Student: The target is the bacterial putative mutator protein MutT4: MDADASLPVKGPGAPRRDHSAGGLVVRDSEVLLISTLGGRRWQLPKGHLEPGETPEQAAVREVREETGVTGRILAPLPAIEYRYRERGRLLVDKRVDFFLLAYEEGNELDFDPREVYRAAWFPWDEALSRITFENERRVVRAARKLLDRLAAGEPAGEER

The starting minibinder is: MEEEYEEELRELVDELVDLVREFLEEARRKGGASPEDIAAFRKLIENAMQHHGFGFDEMPEVMAKVAERLRAEQ

In silico complex, binder last:
Amino acid sequence: MDADASLPVKGPGAPRRDHSAGGLVVRDSEVLLISTLGGRRWQLPKGHLEPGETPEQAAVREVREETGVTGRILAPLPAIEYRYRERGRLLVDKRVDFFLLAYEEGNELDFDPREVYRAAWFPWDEALSRITFENERRVVRAARKLLDRLAAGEPAGEER
Amino acid sequence: MEEEYEEELRELVDELVDLVREFLEEARRKGGASPEDIAAFRKLIENAMQHHGFGFDEMPEVMAKVAERLRAEQ
Repeated sequence: MDADASLPVKGPGAPRRDHSAGGLVVRDSEVLLISTLGGRRWQLPKGHLEPGETPEQAAVREVREETGVTGRILAPLPAIEYRYRERGRLLVDKRVDFFLLAYEEGNELDFDPREVYRAAWFPWDEALSRITFENERRVVRAARKLLDRLAAGEPAGEER
Repeated sequence: MEEEYEEELRELVDELVDLVREFLEEARRKGGASPEDIAAFRKLIENAMQHHGFGFDEMPEVMAKVAERLRAEQ
């Protein structure tokens, strides 16, 4: 499927689509974050889908490119969606698909300094306090609940 | 790094000034803003903040700069 052919939409009232995917990598009760703007902004790794990629493929690739870490998909996480206006008054629908990843290999010291200031592992509570965006904190909380339920033998998706 | 932040902040403030102007002009033309209009406006501001990489704790500083710019443009 050619995602490029479906992204640019024309005309008033038909917003452009902006589609990214990212991941929350878990290792030994820690999660992987990236920092930009000289450490002022902490966030989950994510980036745009390439033509022909699934969101799963893009998430794994973007995490690897930005952080040097490779992870394996465990489960989808809640997506982030919002609409914004570019200069020139075009509406853009932004979607970020997130996935829970199990750490497999790699070293976060191999992060890409052209794209991020730092990549680092944090315990869950510290990660939640560092993340800049509330909707990404929601994604991290959802991941934590999912892992806690799986560790307790509960089915995925059960709410407390 | 500080240069990236300042550039992104300028872009955000420029966008928000435009949004505020458009909202106020539309409200004036319509004789006010409905609750739906206000909610949509608030959402656009929140989305612009996130799109440019700014968190909620930065809102007061950002909006102060927007207000300063709006006064200077009168």

Every structure and change in binding here is predicted, not measured.

In the first trial, is the binder predicted to bind better with G53E?

Tutor: No, about the same. Loop residue G53 only grazes target R41 and F133. Glutamate hydrogen-bonds to target T36 and Q43, rests against L37 and makes a backbone hydrogen bond to R41. These contacts don't explain the tie, and the swap is dropped.

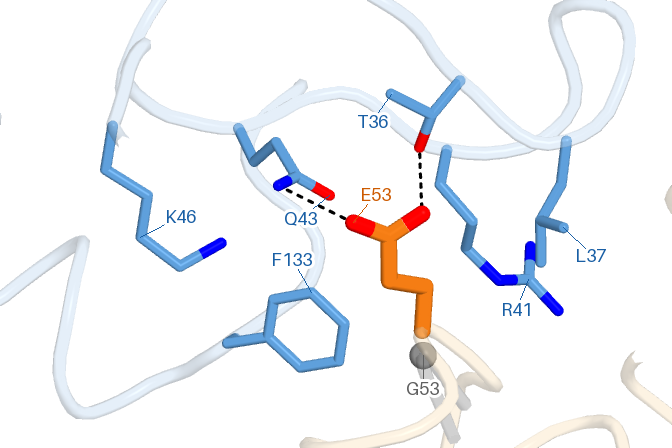
G53E, with the old side chain gray, the new one orange, and target T36, L37, R41, Q43, K46 and F133 blue. These views use one predicted model apiece and draw its polar contacts as dashes; the text follows the consensus of the predictions, so the two can differ.

Student: If the H51Q variant were built, would it beat the running best?

Tutor: Most likely, yes. In helix 2, histidine lies against target Y84. Glutamine keeps that contact and hydrogen-bonds to target Y82, Y84 and K94, so its flexible amide probably suits these polar groups better. H51Q is kept.

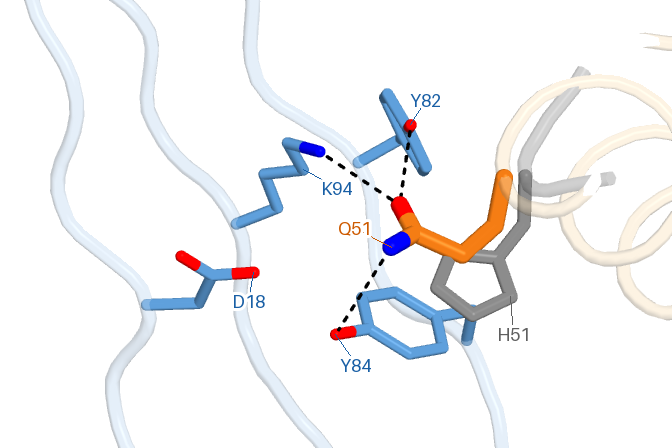
H51Q beside target D18, Y82, Y84 and K94.

Student: Does N47G gain or lose predicted affinity?

Tutor: It gains, and is kept. N47, in helix 2, contacts target Y82, R83 and Y84 and hydrogen-bonds to R83's backbone; glycine hardly reaches them. The binder shifts, bringing its L44 against target R83, while its Q51 loses the bond to target K94. Removing the side chain may let the helix settle more comfortably.

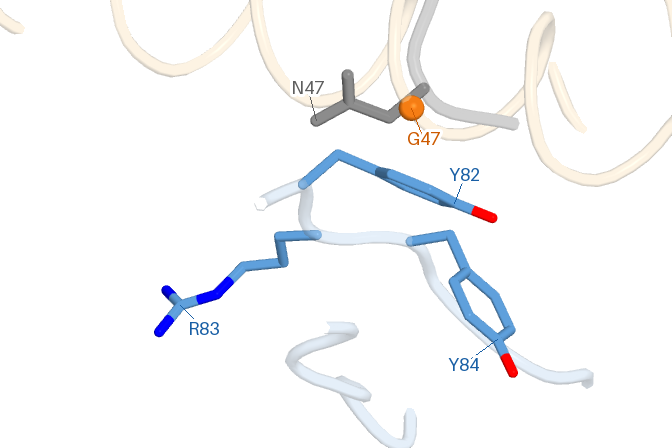
N47G beside target Y82, R83 and Y84.

Student: On this running best, would G53E be expected to raise or lower binding?

Tutor: Neither, so glycine stays. It skims target R41, T132 and F133, whereas glutamate again bonds to T36, Q43 and R41 and touches L37 and F133. Stripping water from the carboxylate may cost what those bonds return.

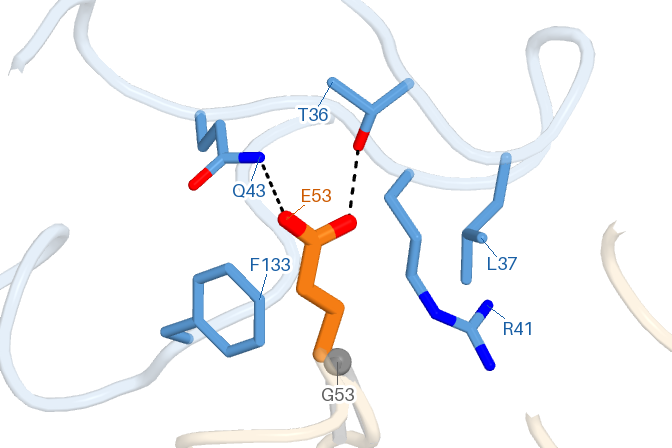
G53E among target T36, L37, R41, Q43 and F133.

Student: Is modelled binding better after A40E, or not?

Tutor: Not better; unchanged. A40, in helix 2, has no stable target contact, while glutamate forms a salt bridge with target R83. Such pairs often add little when exposed to water. Alanine stays.

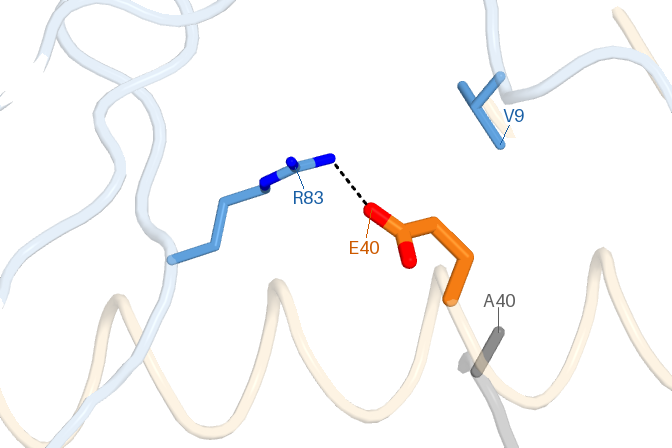
A40E with target V9 and R83.

Student: Is the binder predicted to bind better with E4F and E22W?

Tutor: No, worse. In helix 1, F4 loses E4's light touch on target L37 and G38. W22 trades salt bridges with target R85 and R89 for contact with S6. The lost bridges are a plausible cause, but this trial can't separate the swaps. Both are dropped.

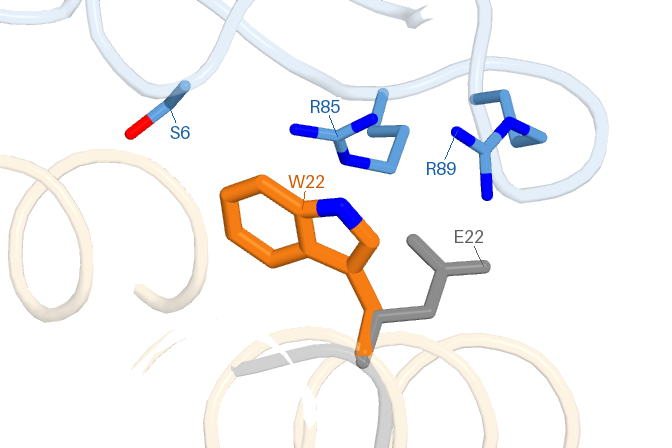
E22W with target S6, R85 and R89, the old binder laid onto the new pose.

Student: Would a G55E variant, once built, outbind the running best?

Tutor: Probably not; it would fall short. Loop residue G55 brushes target T132, and glutamate presses closer without gaining a hydrogen bond or salt bridge. An unpaired charge may be unwelcome there, and the swap is discarded.

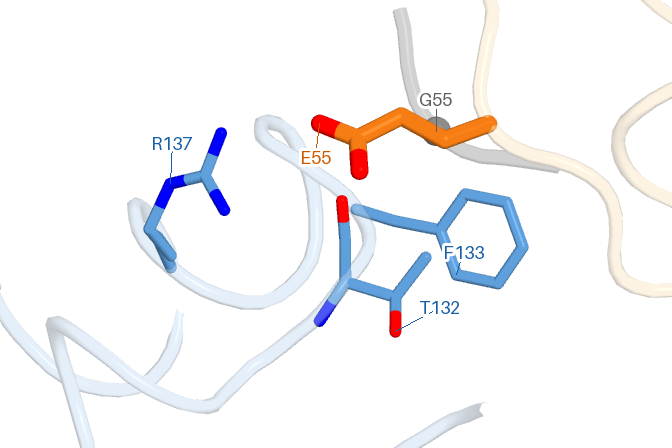
G55E near target T132, F133 and R137.

Student: Explain whether E2N with G55P gains or loses affinity.

Tutor: It gains predicted affinity. Near the binder's N terminus, E2 has no lasting contact, while asparagine hydrogen-bonds to the backbone of target L37. P55 rests on target T132 and F133, where a nonpolar ring may fit well and stiffen the binder's loop. Binder M1 and Q50 lose contact with target G38 and F133, respectively. Both swaps are kept, though neither can be credited alone.

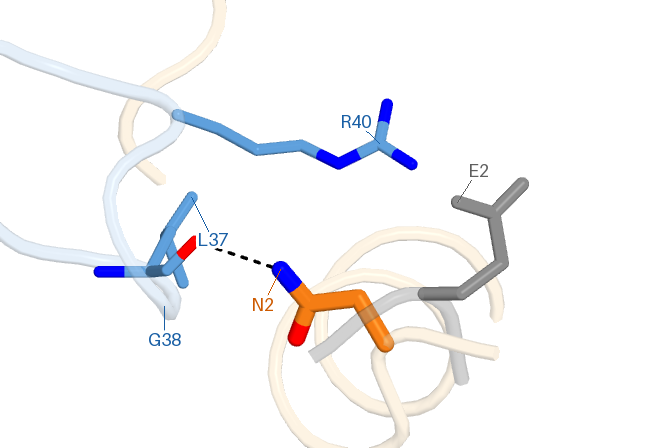
E2N beside target L37, G38 and R40.

Student: Would Q51R be expected to raise or lower binding?

Tutor: Lower it sharply, most likely. Arginine still lies against target Y84 but loses glutamine's hydrogen bond to Y82. Histidine lacks that bond too, which suggests it matters. Q51 stays.

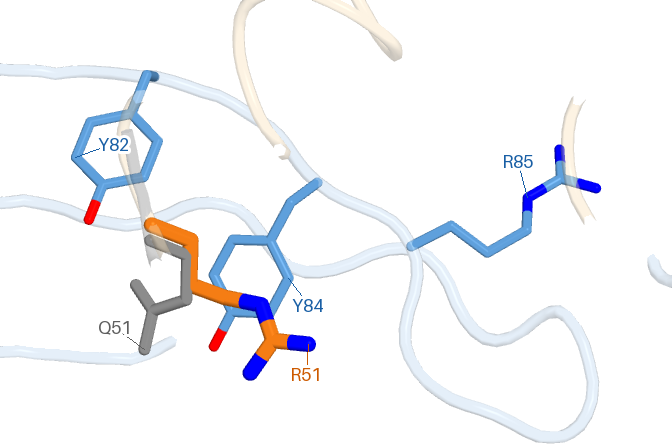
Q51R beside target Y82, Y84 and R85.

Student: Is computed binding better after Y5I?

Tutor: No, it's far worse. Both side chains contact target R40 from helix 1, but with isoleucine the binder shifts, and target R41 loses its backbone hydrogen bond with binder G53 and its salt bridge with binder E58. Tyrosine's flat ring may hold the binder in position. Y5 stays.

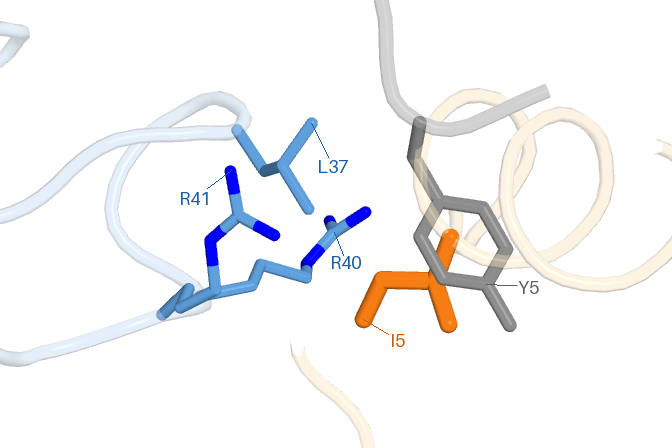
Y5I with target L37, R40 and R41.

Student: Is the current running best predicted to bind better with G53E?

Tutor: Yes, better, and the swap is kept. G53 already makes the backbone hydrogen bond to target R41; glutamate retains it and adds bonds to T36 and Q43, though binder L44 leaves target R83. Those bonds also appear in the earlier ties, so the difference may be context, perhaps P55 presetting the loop.

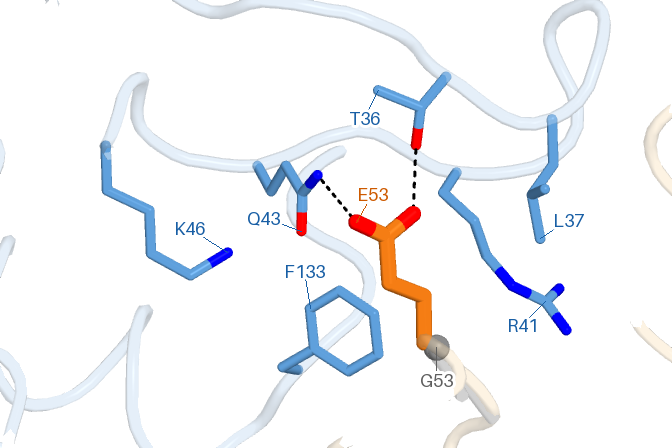
G53E among target T36, L37, R41, Q43, K46 and F133.

Student: Assuming E4A were built, would it beat the running best?

Tutor: Probably not; they'd be even. Glutamate and alanine both lean on target L37, suggesting that this contact doesn't need the charge. E4 stays.

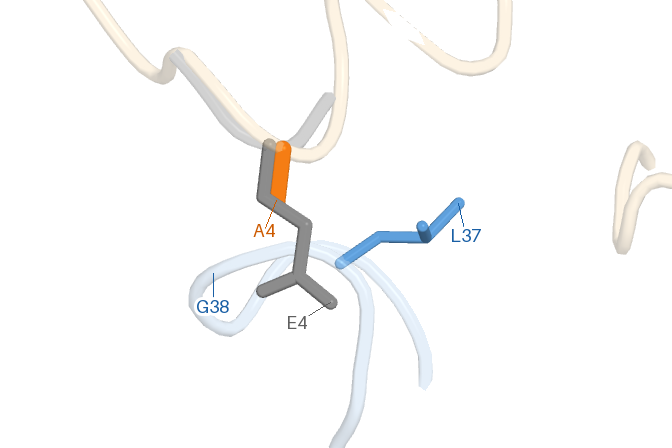
E4A beside target L37 and G38.

Student: Does F54D gain or lose affinity?

Tutor: It loses a great deal of predicted affinity and is dropped. Loop residue F54 only brushes target L37, R41 and F133, and aspartate just grazes R41 and T132. Yet binder E53 loses its bonds to target T36 and Q43, and binder P55 leaves target T132. The ring probably supports the loop's shape, which another acid beside E53 may disturb.

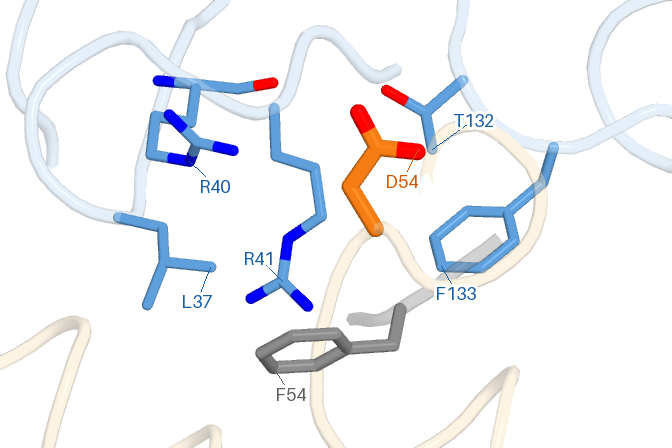
F54D with target L37, R40, R41, T132 and F133.

Student: Should we expect E15R to raise or lower binding?

Tutor: Neither; it would likely be unchanged. E15, in helix 1, scarcely meets target R85. Arginine lies against target R87, where repulsion between like charges may cancel the added contact. E15 stays.

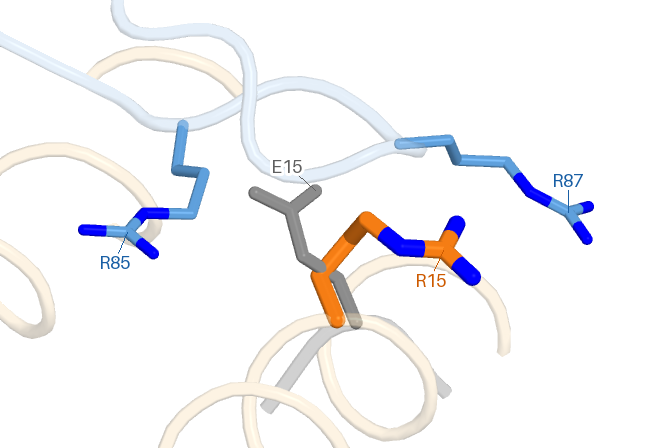
E15R near target R85 and R87.

Student: Is predicted binding better after I45V and A67R, or not?

Tutor: Not better; unchanged. Position 45 in helix 2 and position 67 in helix 3 make no consistent target contact before or after. Binder E53 trades its bond to target T36 for a salt bridge with K46 and contact with F133, while binder E8 leaves target L37. These changes may balance. Neither swap is kept.

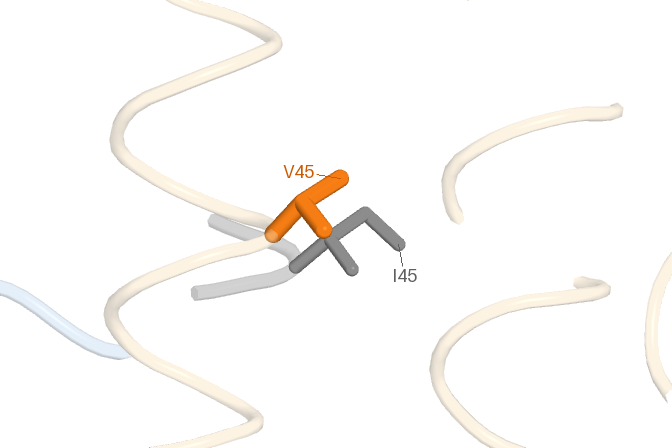
I45V, with no target residue close enough to draw.

Student: Is the binder expected to bind better with Y5A and E58D?

Tutor: No, worse, so both are dropped. A5 touches target L37 instead of R40, while D58, in helix 3, keeps the salt bridge to target R41. Binder E4 and E8 leave target L37, and binder E53 exchanges target T36 for K46. Given Y5I, losing the ring is the likelier cause, though this trial doesn't isolate it.

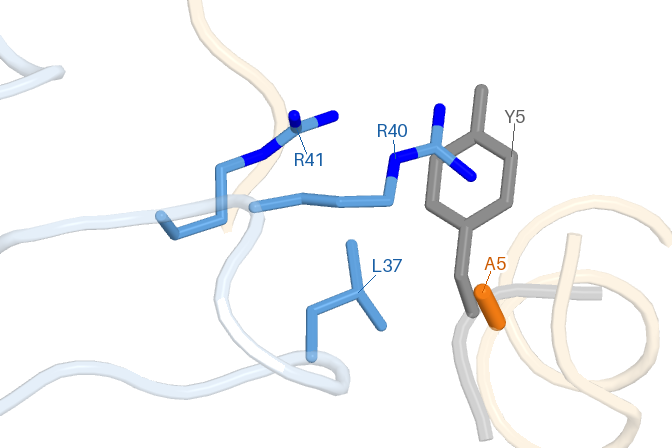
Y5A with target L37, R40 and R41.

Student: Which design is best overall?

Tutor: The one carrying E2N, N47G, H51Q, G53E and G55P, predicted to bind far better than the start: MNEEYEEELRELVDELVDLVREFLEEARRKGGASPEDIAAFRKLIEGAMQQHEFPFDEMPEVMAKVAERLRAEQ

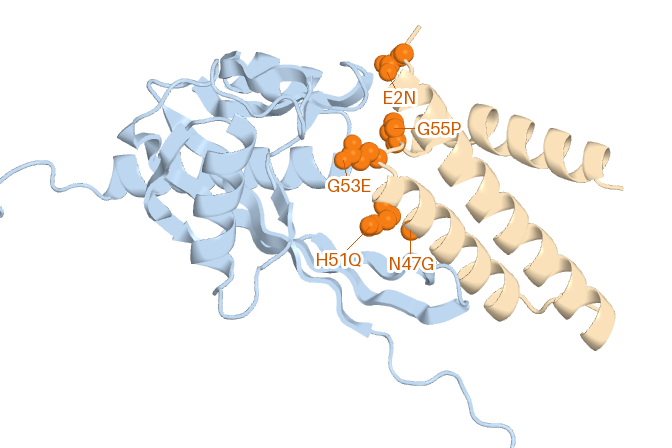
The final complex, with the target pale blue, the binder pale orange and side chains that differ from the start as orange spheres.

Student: So what does this target want from a binder?

Tutor: In helix 1, the predictions favor tyrosine at 5 against target R40, and probably an acid at 22 for target R85 and R89. In helix 2, they favor glycine at 47 and glutamine at 51 for target Y82 and Y84, with binder Q50 bonding to target N135.

In the loop, they favor phenylalanine at 54 and, tested together with asparagine at 2, proline at 55 against target T132 and F133. With those in place, glutamate at 53 helps, reaching target T36 and Q43, while an acid at 58 pairs with target R41.

Extra charged contacts from 15 or 40 bring no predicted gain. The predictions argue against a smaller aliphatic side chain at 5, arginine at 51, and acids at 54 or 55.